# Recognition of the toxin RelE by a designed minibinder

The surface covered by the binder was rich in basic side chains, with lysines and arginines projecting from strands beside a helix and a partly hydrophobic loop. It belonged to the addiction module toxin RelE from Candidatus Berkelbacteria. All structures and binding outcomes described here were computed, and none was measured.

Target sequence: MEQEVNVCPKFWKDVKKSSCPEFNYDLAKAEFTELDDLSKIEAIPILQSIVTLIQNAIKDNELEHHSIKYGKQPFLQSGWIIRKMRWAIGNKGKSDGLRVLFCLNENKILMVLIALKRDCAKEEDLEKEIMARIKDYICV

Starting minibinder, 87 residues: MTIEEIMSEFLQLAWSGDKESVEKARKIFEENRDRILSYVEELKEKLANASAAEKEIIEREMKGNLGLDELDMGIDELISVVEEFAQ

A model of the two together, with the target as the first chain:
Amino acid sequence: MEQEVNVCPKFWKDVKKSSCPEFNYDLAKAEFTELDDLSKIEAIPILQSIVTLIQNAIKDNELEHHSIKYGKQPFLQSGWIIRKMRWAIGNKGKSDGLRVLFCLNENKILMVLIALKRDCAKEEDLEKEIMARIKDYICV
Amino acid sequence: MTIEEIMSEFLQLAWSGDKESVEKARKIFEENRDRILSYVEELKEKLANASAAEKEIIEREMKGNLGLDELDMGIDELISVVEEFAQ
């Protein structure tokens, strides 16, 4: 079964606010804004690479090679598992690169949050934001 | 090797993000399964009896002993990693 990719609306706010140079795209801002989620991902090569890796890891049953479970899992009864990934950018390596939060339910992938490590909120505030985004998605 | 050295190496490899390193983490886990699981069960017991202030001290001590600051791994995530490998 092919994986369905969805994106929390605030994920795009993360991308817009980020100082990550790899989030740039070769389109006018108005043209980018009009794209659907998958087209936005394709327009930003690092995001396409991240999503493709997640999709392939699911198909190959290798998610644990690329991500870890998030420390809290309040949506397990709804079938959603939250995972956390590190991604190297430029010369910074994984320890100072991107943090990606996504969650899974069967064939569904939800991209929740993305940020440079240096821009990540304190753990308590980050946890609240992650949970709010997922709750807003699954309660719609 | 001490349990702390085993845990430190295991977690760094498990959170590496590449297949070969994670496969090495699997070998370490299986060679030390009982010791790793006992470490985590003891940690869970300490946390169950701990106040918020005590949990902060436990986490600080653990991160220092295991070298976890550069890994961005909290106690809950450490436990989840071990439990995922134990499945």

Initially, binder Trp15 lay against target Ser67, Ile68, Lys84, Met85 and Arg86. The binder's Asp72, Glu77 and Glu84 formed salt bridges with target Arg99, Lys84 and Arg83, respectively. Each design was made from the current lead, the best sequence up to that point.

## Gln12Asn/Val22Ile/Asp72Ser

Against the target, Gln12Asn/Val22Ile/Asp72Ser was predicted to perform worse than the starting design. Serine removed the charge that had paired binder Asp72 with target Arg99, a plausible cost, although the new complex was too uncertain to interpret.

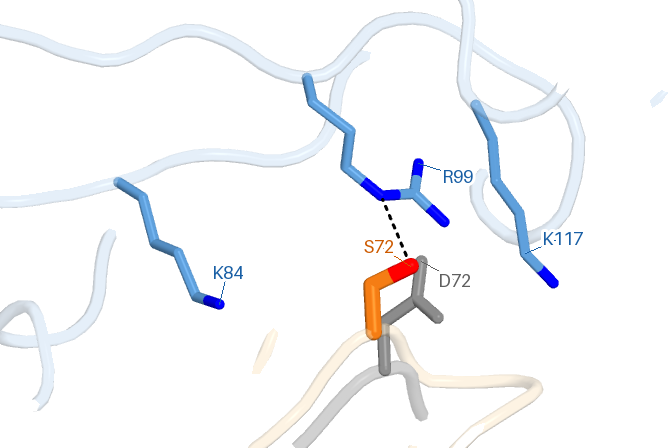
Asp72Ser is shown with the old side chain in gray, the new in orange, and target Lys84, Arg99 and Lys117 in blue. These views use one predicted model apiece and draw its polar contacts as dashes; the description keeps to bonds found in a majority of the models.

## Asp18Ala/Val22Gln

For Asp18Ala/Val22Gln, the computed verdict was a severely impaired binder, with no dependable placement. Both original residues had met target His65, Asp18 through its backbone and Val22 by packing. Polar glutamine may have replaced that packing poorly.

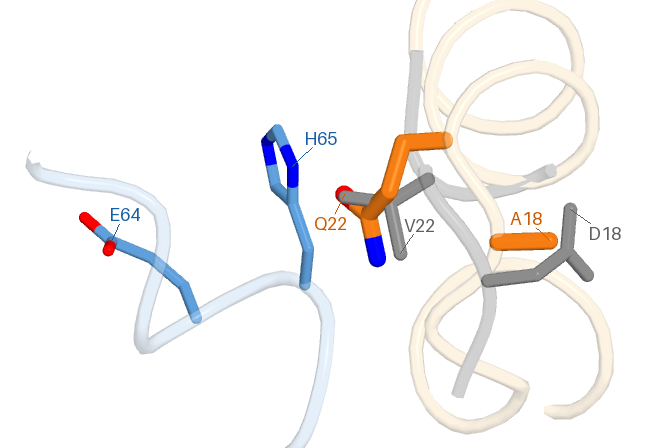
Asp18Ala/Val22Gln is shown beside target Glu64 and His65.

## Lys19Asp/Glu77Tyr

Our model suggested that Lys19Asp/Glu77Tyr greatly hindered recognition. Binder Lys19 had paired with target Glu62, and binder Glu77 with target Lys84. Reversing one charge and removing the other could explain why no credible complex emerged.

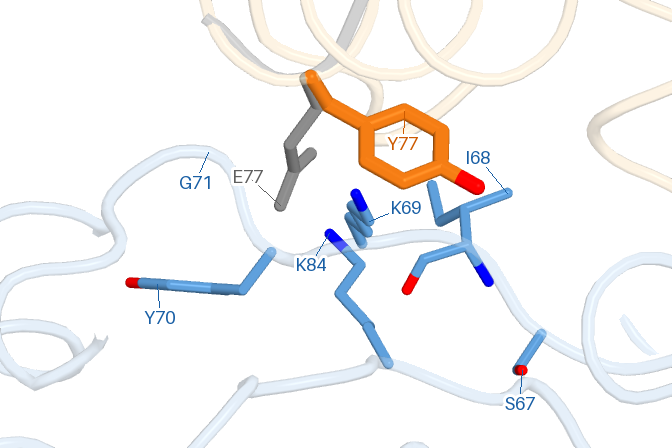
Glu77Tyr is overlaid on the earlier pose near target Tyr70, Gly71 and Lys84.

## Ser8Asn/Glu77Asp/Val81Glu

Ser8Asn/Glu77Asp/Val81Glu was predicted to fare far worse than the current lead. Its geometry was unresolved, but it shortened the acid that had reached target Lys84 and put a charge where valine had touched hydrophobic target Ile68.

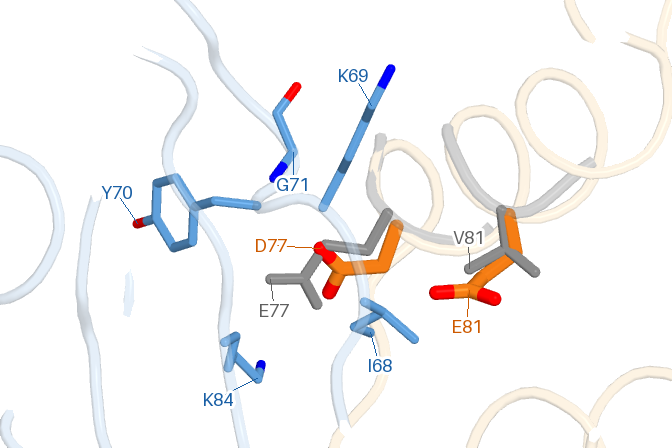
Glu77Asp/Val81Glu is overlaid on the earlier pose near target Ile68 and Lys84.

## Gly17Ser/Asp72Tyr

The modelled verdict on Gly17Ser/Asp72Tyr was severe impairment, without a reliable pose. The backbone of binder Gly17 had bonded to target Lys94, and serine may have constrained that loop. Tyrosine also lacked the charge to pair with target Arg99.

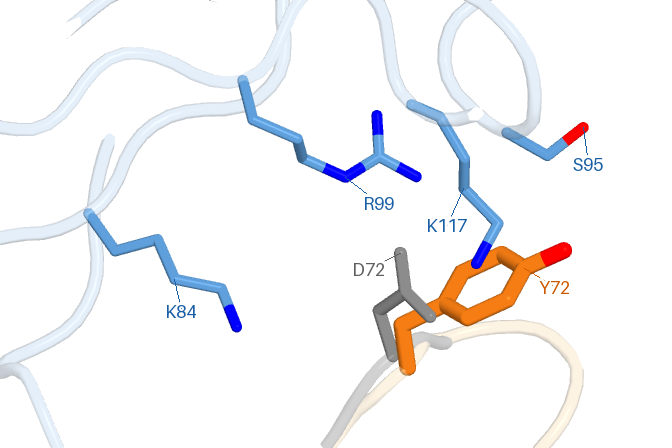
Asp72Tyr is overlaid on the earlier pose near target Lys84 and Arg99.

## Glu70Trp/Asp72Glu

Modelling indicated that Glu70Trp/Asp72Glu sharply weakened recognition and left the binder's position uncertain. Binder Glu70 had only grazed target Arg86 and Ser95. Because position 72 stayed acidic, its extra length or the change at 70 was presumably responsible.

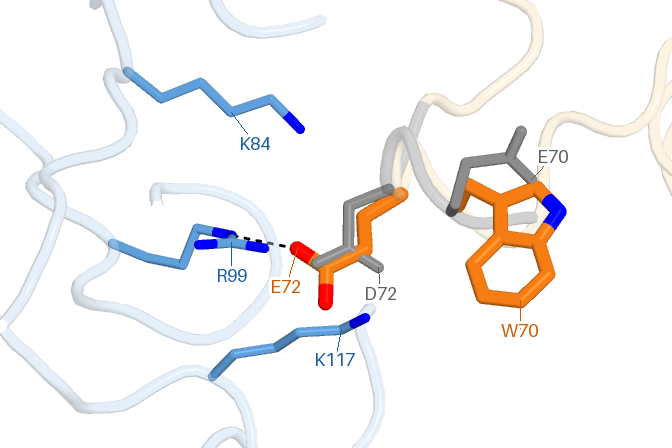
Glu70Trp/Asp72Glu is shown with target Lys84, Arg99 and Lys117.

## Ser8Asn/Val22Ile/Leu47Asn

Ser8Asn/Val22Ile/Leu47Asn was expected to bind less well than the current lead. Of the replaced residues, only Val22 had steadily touched the target, at His65. Asparagines may have destabilized the binder's helices, but no trustworthy complex was available to explain the loss.

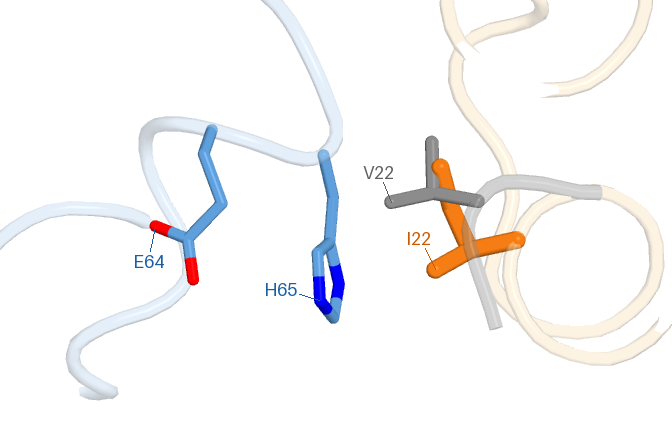
Val22Ile is shown beside target Glu64 and His65.

## Glu70Lys/Asp72Asn/Glu84Val

For Glu70Lys/Asp72Asn/Glu84Val, the prediction was a much poorer binder with no settled orientation. The acids paired with target Arg99 and Arg83 were gone, and the added lysine probably suited this basic surface badly.

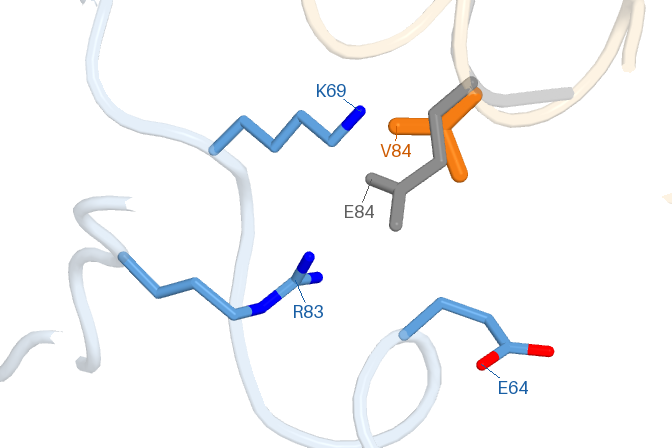
Glu84Val is overlaid on the earlier pose near target Glu64, Lys69 and Arg83.

## Ser16Arg/Lys19Arg

Our model suggested that Ser16Arg/Lys19Arg hindered recognition. Binder position 19 kept its charge, while position 16, whose backbone had bonded to target Lys94, became positive. Repulsion was possible, although the new contacts could not be assigned.

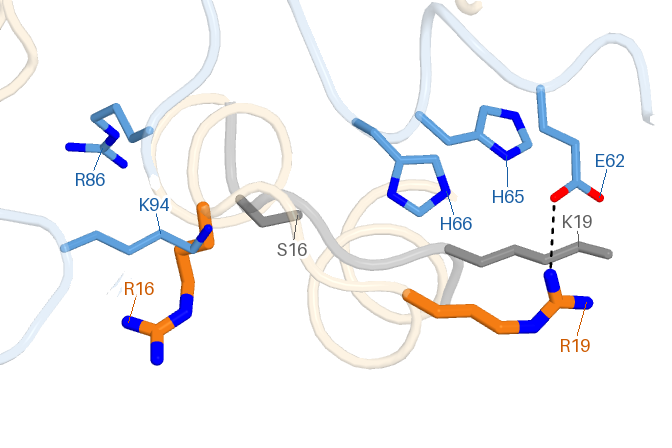
Ser16Arg/Lys19Arg is shown with target Glu62, His65, Arg86 and Lys94.

## Asp72Glu/Glu84Lys

Asp72Glu/Glu84Lys fell far below the current lead, still the starting design, in predicted binding. No convincing pose emerged. Lysine may have turned the attraction to target Arg83 into repulsion, while the acid facing target Arg99 was again lengthened.

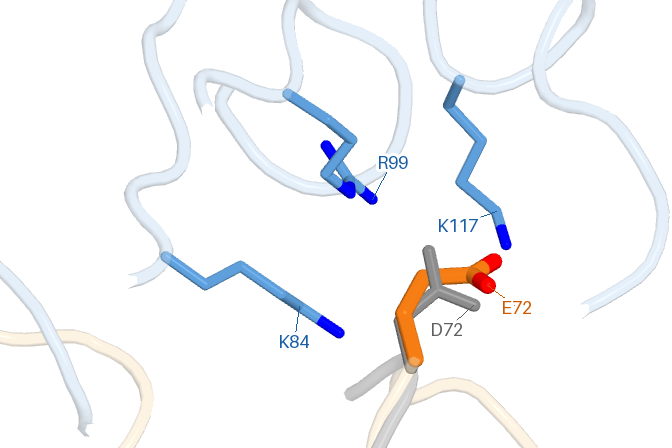
Asp72Glu is overlaid on the earlier pose near target Lys84 and Arg99.

## Asp18Gln/Leu68Glu/Val81Tyr

The computed verdict on Asp18Gln/Leu68Glu/Val81Tyr was an improved binder, and it became the current lead. Where valine had touched target Ile68, binder Tyr81 also covered Ser67 and His65 and hydrogen-bonded to the His65 backbone, as suits an aromatic ring with a polar tip. Binder residue 18 left His65 to bond with the backbone of target Ala88, while binder Glu68 made no lasting contact.

The pose also shifted. The backbones of binder Leu11 and Ala14 gained bonds to target Arg86, and that of Trp15 to target His65. The binder loop gave up its bonds to target Lys94 and an earlier Trp15 bond to Arg86. No single mutation could be credited.

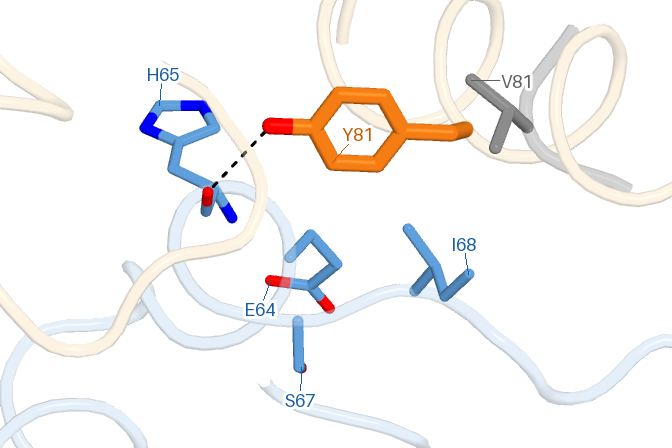
Val81Tyr is shown with target His65, Ser67 and Ile68.

## Ala14Trp/Ser16His

Modelling indicated that Ala14Trp/Ser16His weakened recognition. Binder Trp14 rested on target His65 and His66, but the backbone bonds from position 14 to target Arg86 and from 16 to His66 disappeared. Binder Trp15 lost contacts too, suggesting that bulky neighbours had displaced it.

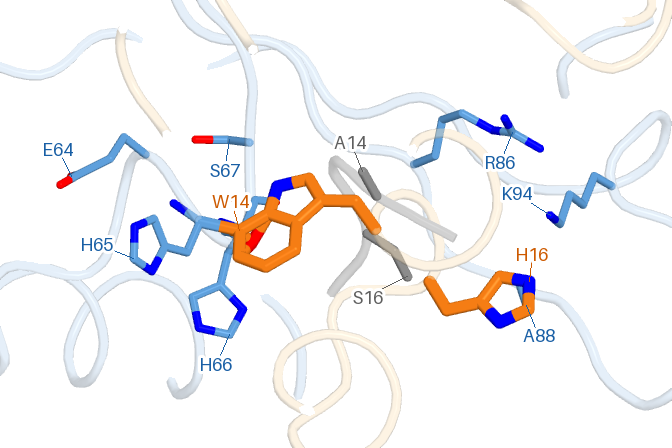
Ala14Trp/Ser16His is shown with target His65, His66 and Arg86.

## Trp15Val/Glu70Lys/Asp72Phe

Trp15Val/Glu70Lys/Asp72Phe was predicted to perform far worse than the current lead and could not be placed reliably. Valine was probably too small to span target Ile68 and the Lys84–Arg86 strand as tryptophan had, and phenylalanine could not keep the salt bridge to target Arg99.

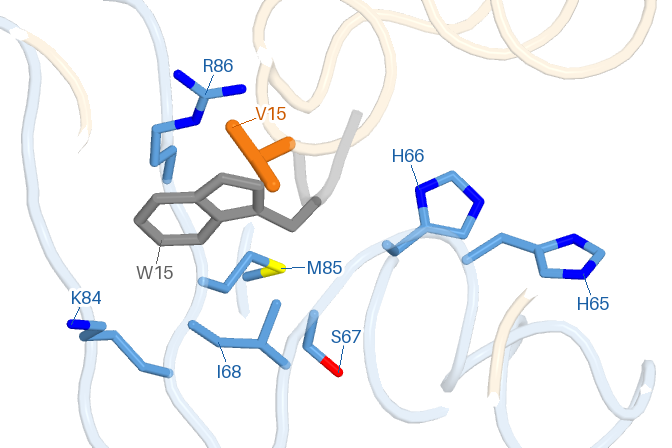
Trp15Val is overlaid on the earlier pose near target Ile68, Met85 and Arg86.

## Ser16Met/Ile57Leu/Val82Ile

For Ser16Met/Ile57Leu/Val82Ile, the prediction was a better binder, and all three mutations were carried forward. Binder Met16 kept serine's backbone bonds to target His66 and added packing against Arg86, Trp87 and Ala88, while binder Gly17 gained a bond to His66. The flexible, nonpolar methionine seemed the likeliest contributor, although Leu57 and Ile82, which made no steady target contact, could have acted through the fold.

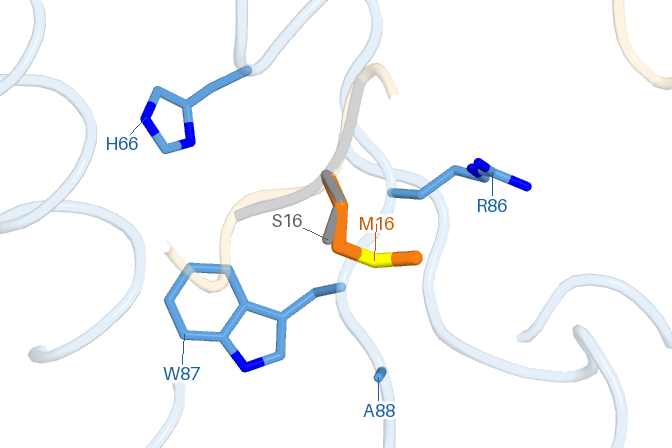
Ser16Met is shown with target His66, Arg86, Trp87 and Ala88.

## Leu11Ile/Asp72Gly/Glu77Asp

Our model suggested that Leu11Ile/Asp72Gly/Glu77Asp hindered recognition. Binder Ile11 preserved the backbone bond to target Arg86, but Gly72 traded salt bridges with target Lys84 and Arg99 for backbone bonds to Gly71 and Glu123. The shorter Asp77 lost its bond to target Gly71, and binder Trp15 lost some packing. New contacts, including a bridge from binder Glu70 to Arg99, apparently did not compensate.

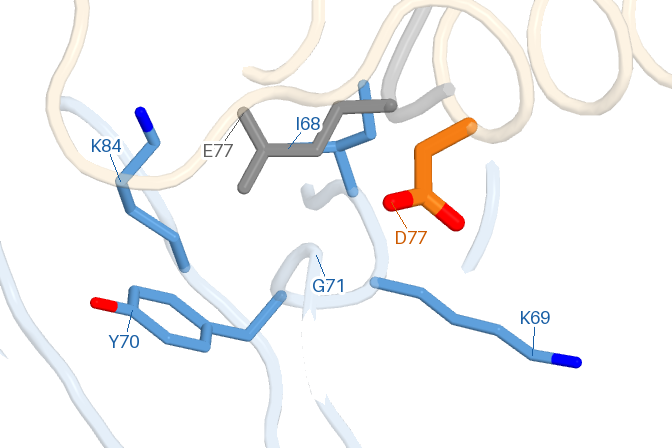
Glu77Asp is shown with target Ile68, Lys69, Tyr70 and Gly71.

## Arg26Ser/Ser80Asn

Arg26Ser/Ser80Asn was predicted to outperform the current lead and replaced it. Binder Arg26 had formed a salt bridge with target Glu62 and a hydrogen bond to His65, whereas serine only brushed His65. Position 80 scarcely met target Lys69 before or after. The contacts did not explain the gain.

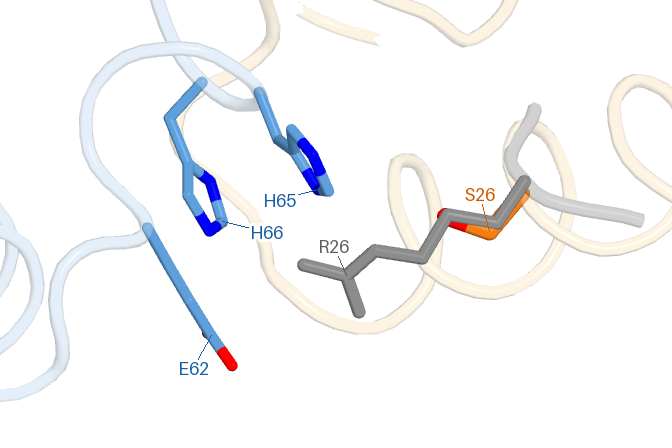
Arg26Ser is shown with target Glu62, His65 and His66.

## Gln18Trp/Ser26Arg/Met73Lys

The modelled verdict on Gln18Trp/Ser26Arg/Met73Lys was severe impairment, with no clear binding geometry. Besides restoring Arg26, the design removed the amide bonded to target Ala88 and placed a charge where methionine had lain against target Ile68. Any of these could have contributed.

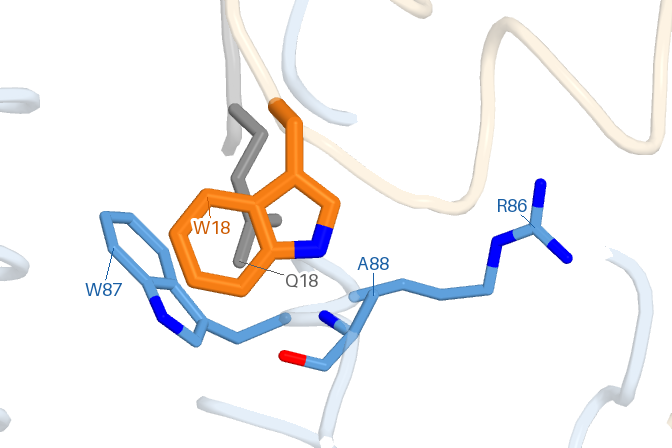
Gln18Trp is overlaid on the earlier pose near target Trp87 and Ala88.

## Gln18Ile/Glu70Asn/Glu77Asp

Modelling indicated that Gln18Ile/Glu70Asn/Glu77Asp greatly weakened recognition. Binder Ile18 still touched target Ala88, but its side chain could not hydrogen-bond to it. Asn70 lost the bond to target Ser95, and Asp77 hardly reached target Gly71. Together, these polar losses probably accounted for the decline.

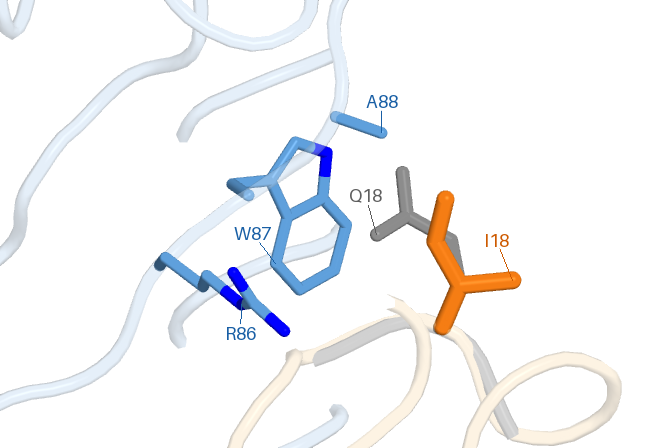
Gln18Ile is shown with target Arg86, Trp87 and Ala88.

## The resulting design and the target's preferences

The best design was the one produced by Arg26Ser/Ser80Asn, which also carried Asp18Gln/Leu68Glu/Val81Tyr and Ser16Met/Ile57Leu/Val82Ile. It was predicted to bind far better than the start, with a confidently modelled interface.

Final sequence: MTIEEIMSEFLQLAWMGQKESVEKASKIFEENRDRILSYVEELKEKLANASAAEKELIEREMKGNLGEDELDMGIDELINYIEEFAQ

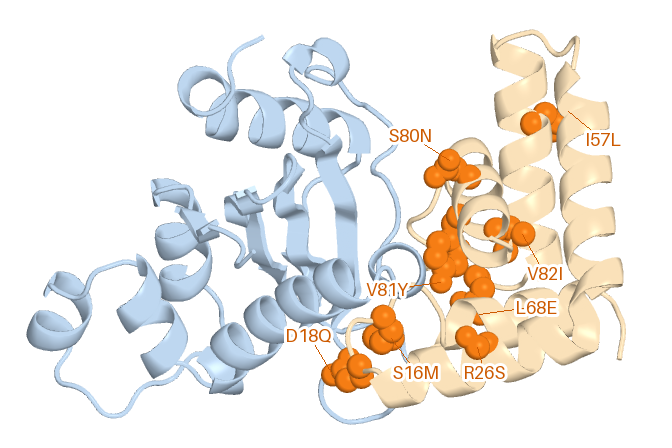
The whole complex is shown with the target in pale blue, the binder in pale orange and the side chains that differ from the start as orange spheres.

The predictions favored a binder loop centred on Trp15, with its backbone bonded to target His65, His66 and Arg86. Around it, they favored a flexible nonpolar side chain at 16, an amide at 18 reaching target Ala88, and tyrosine at 81 against target His65 and Ile68. Acids completed the interface: Asp72 facing target Arg99, Glu84 facing Arg83, and Glu77 long enough to reach Gly71.

Designs were predicted to fare worse when they removed or resized those acids, shrank Trp15 or flanked it with rings, or placed a charge against target Ile68. Because every design combined mutations, these preferences remained inferences for any single position.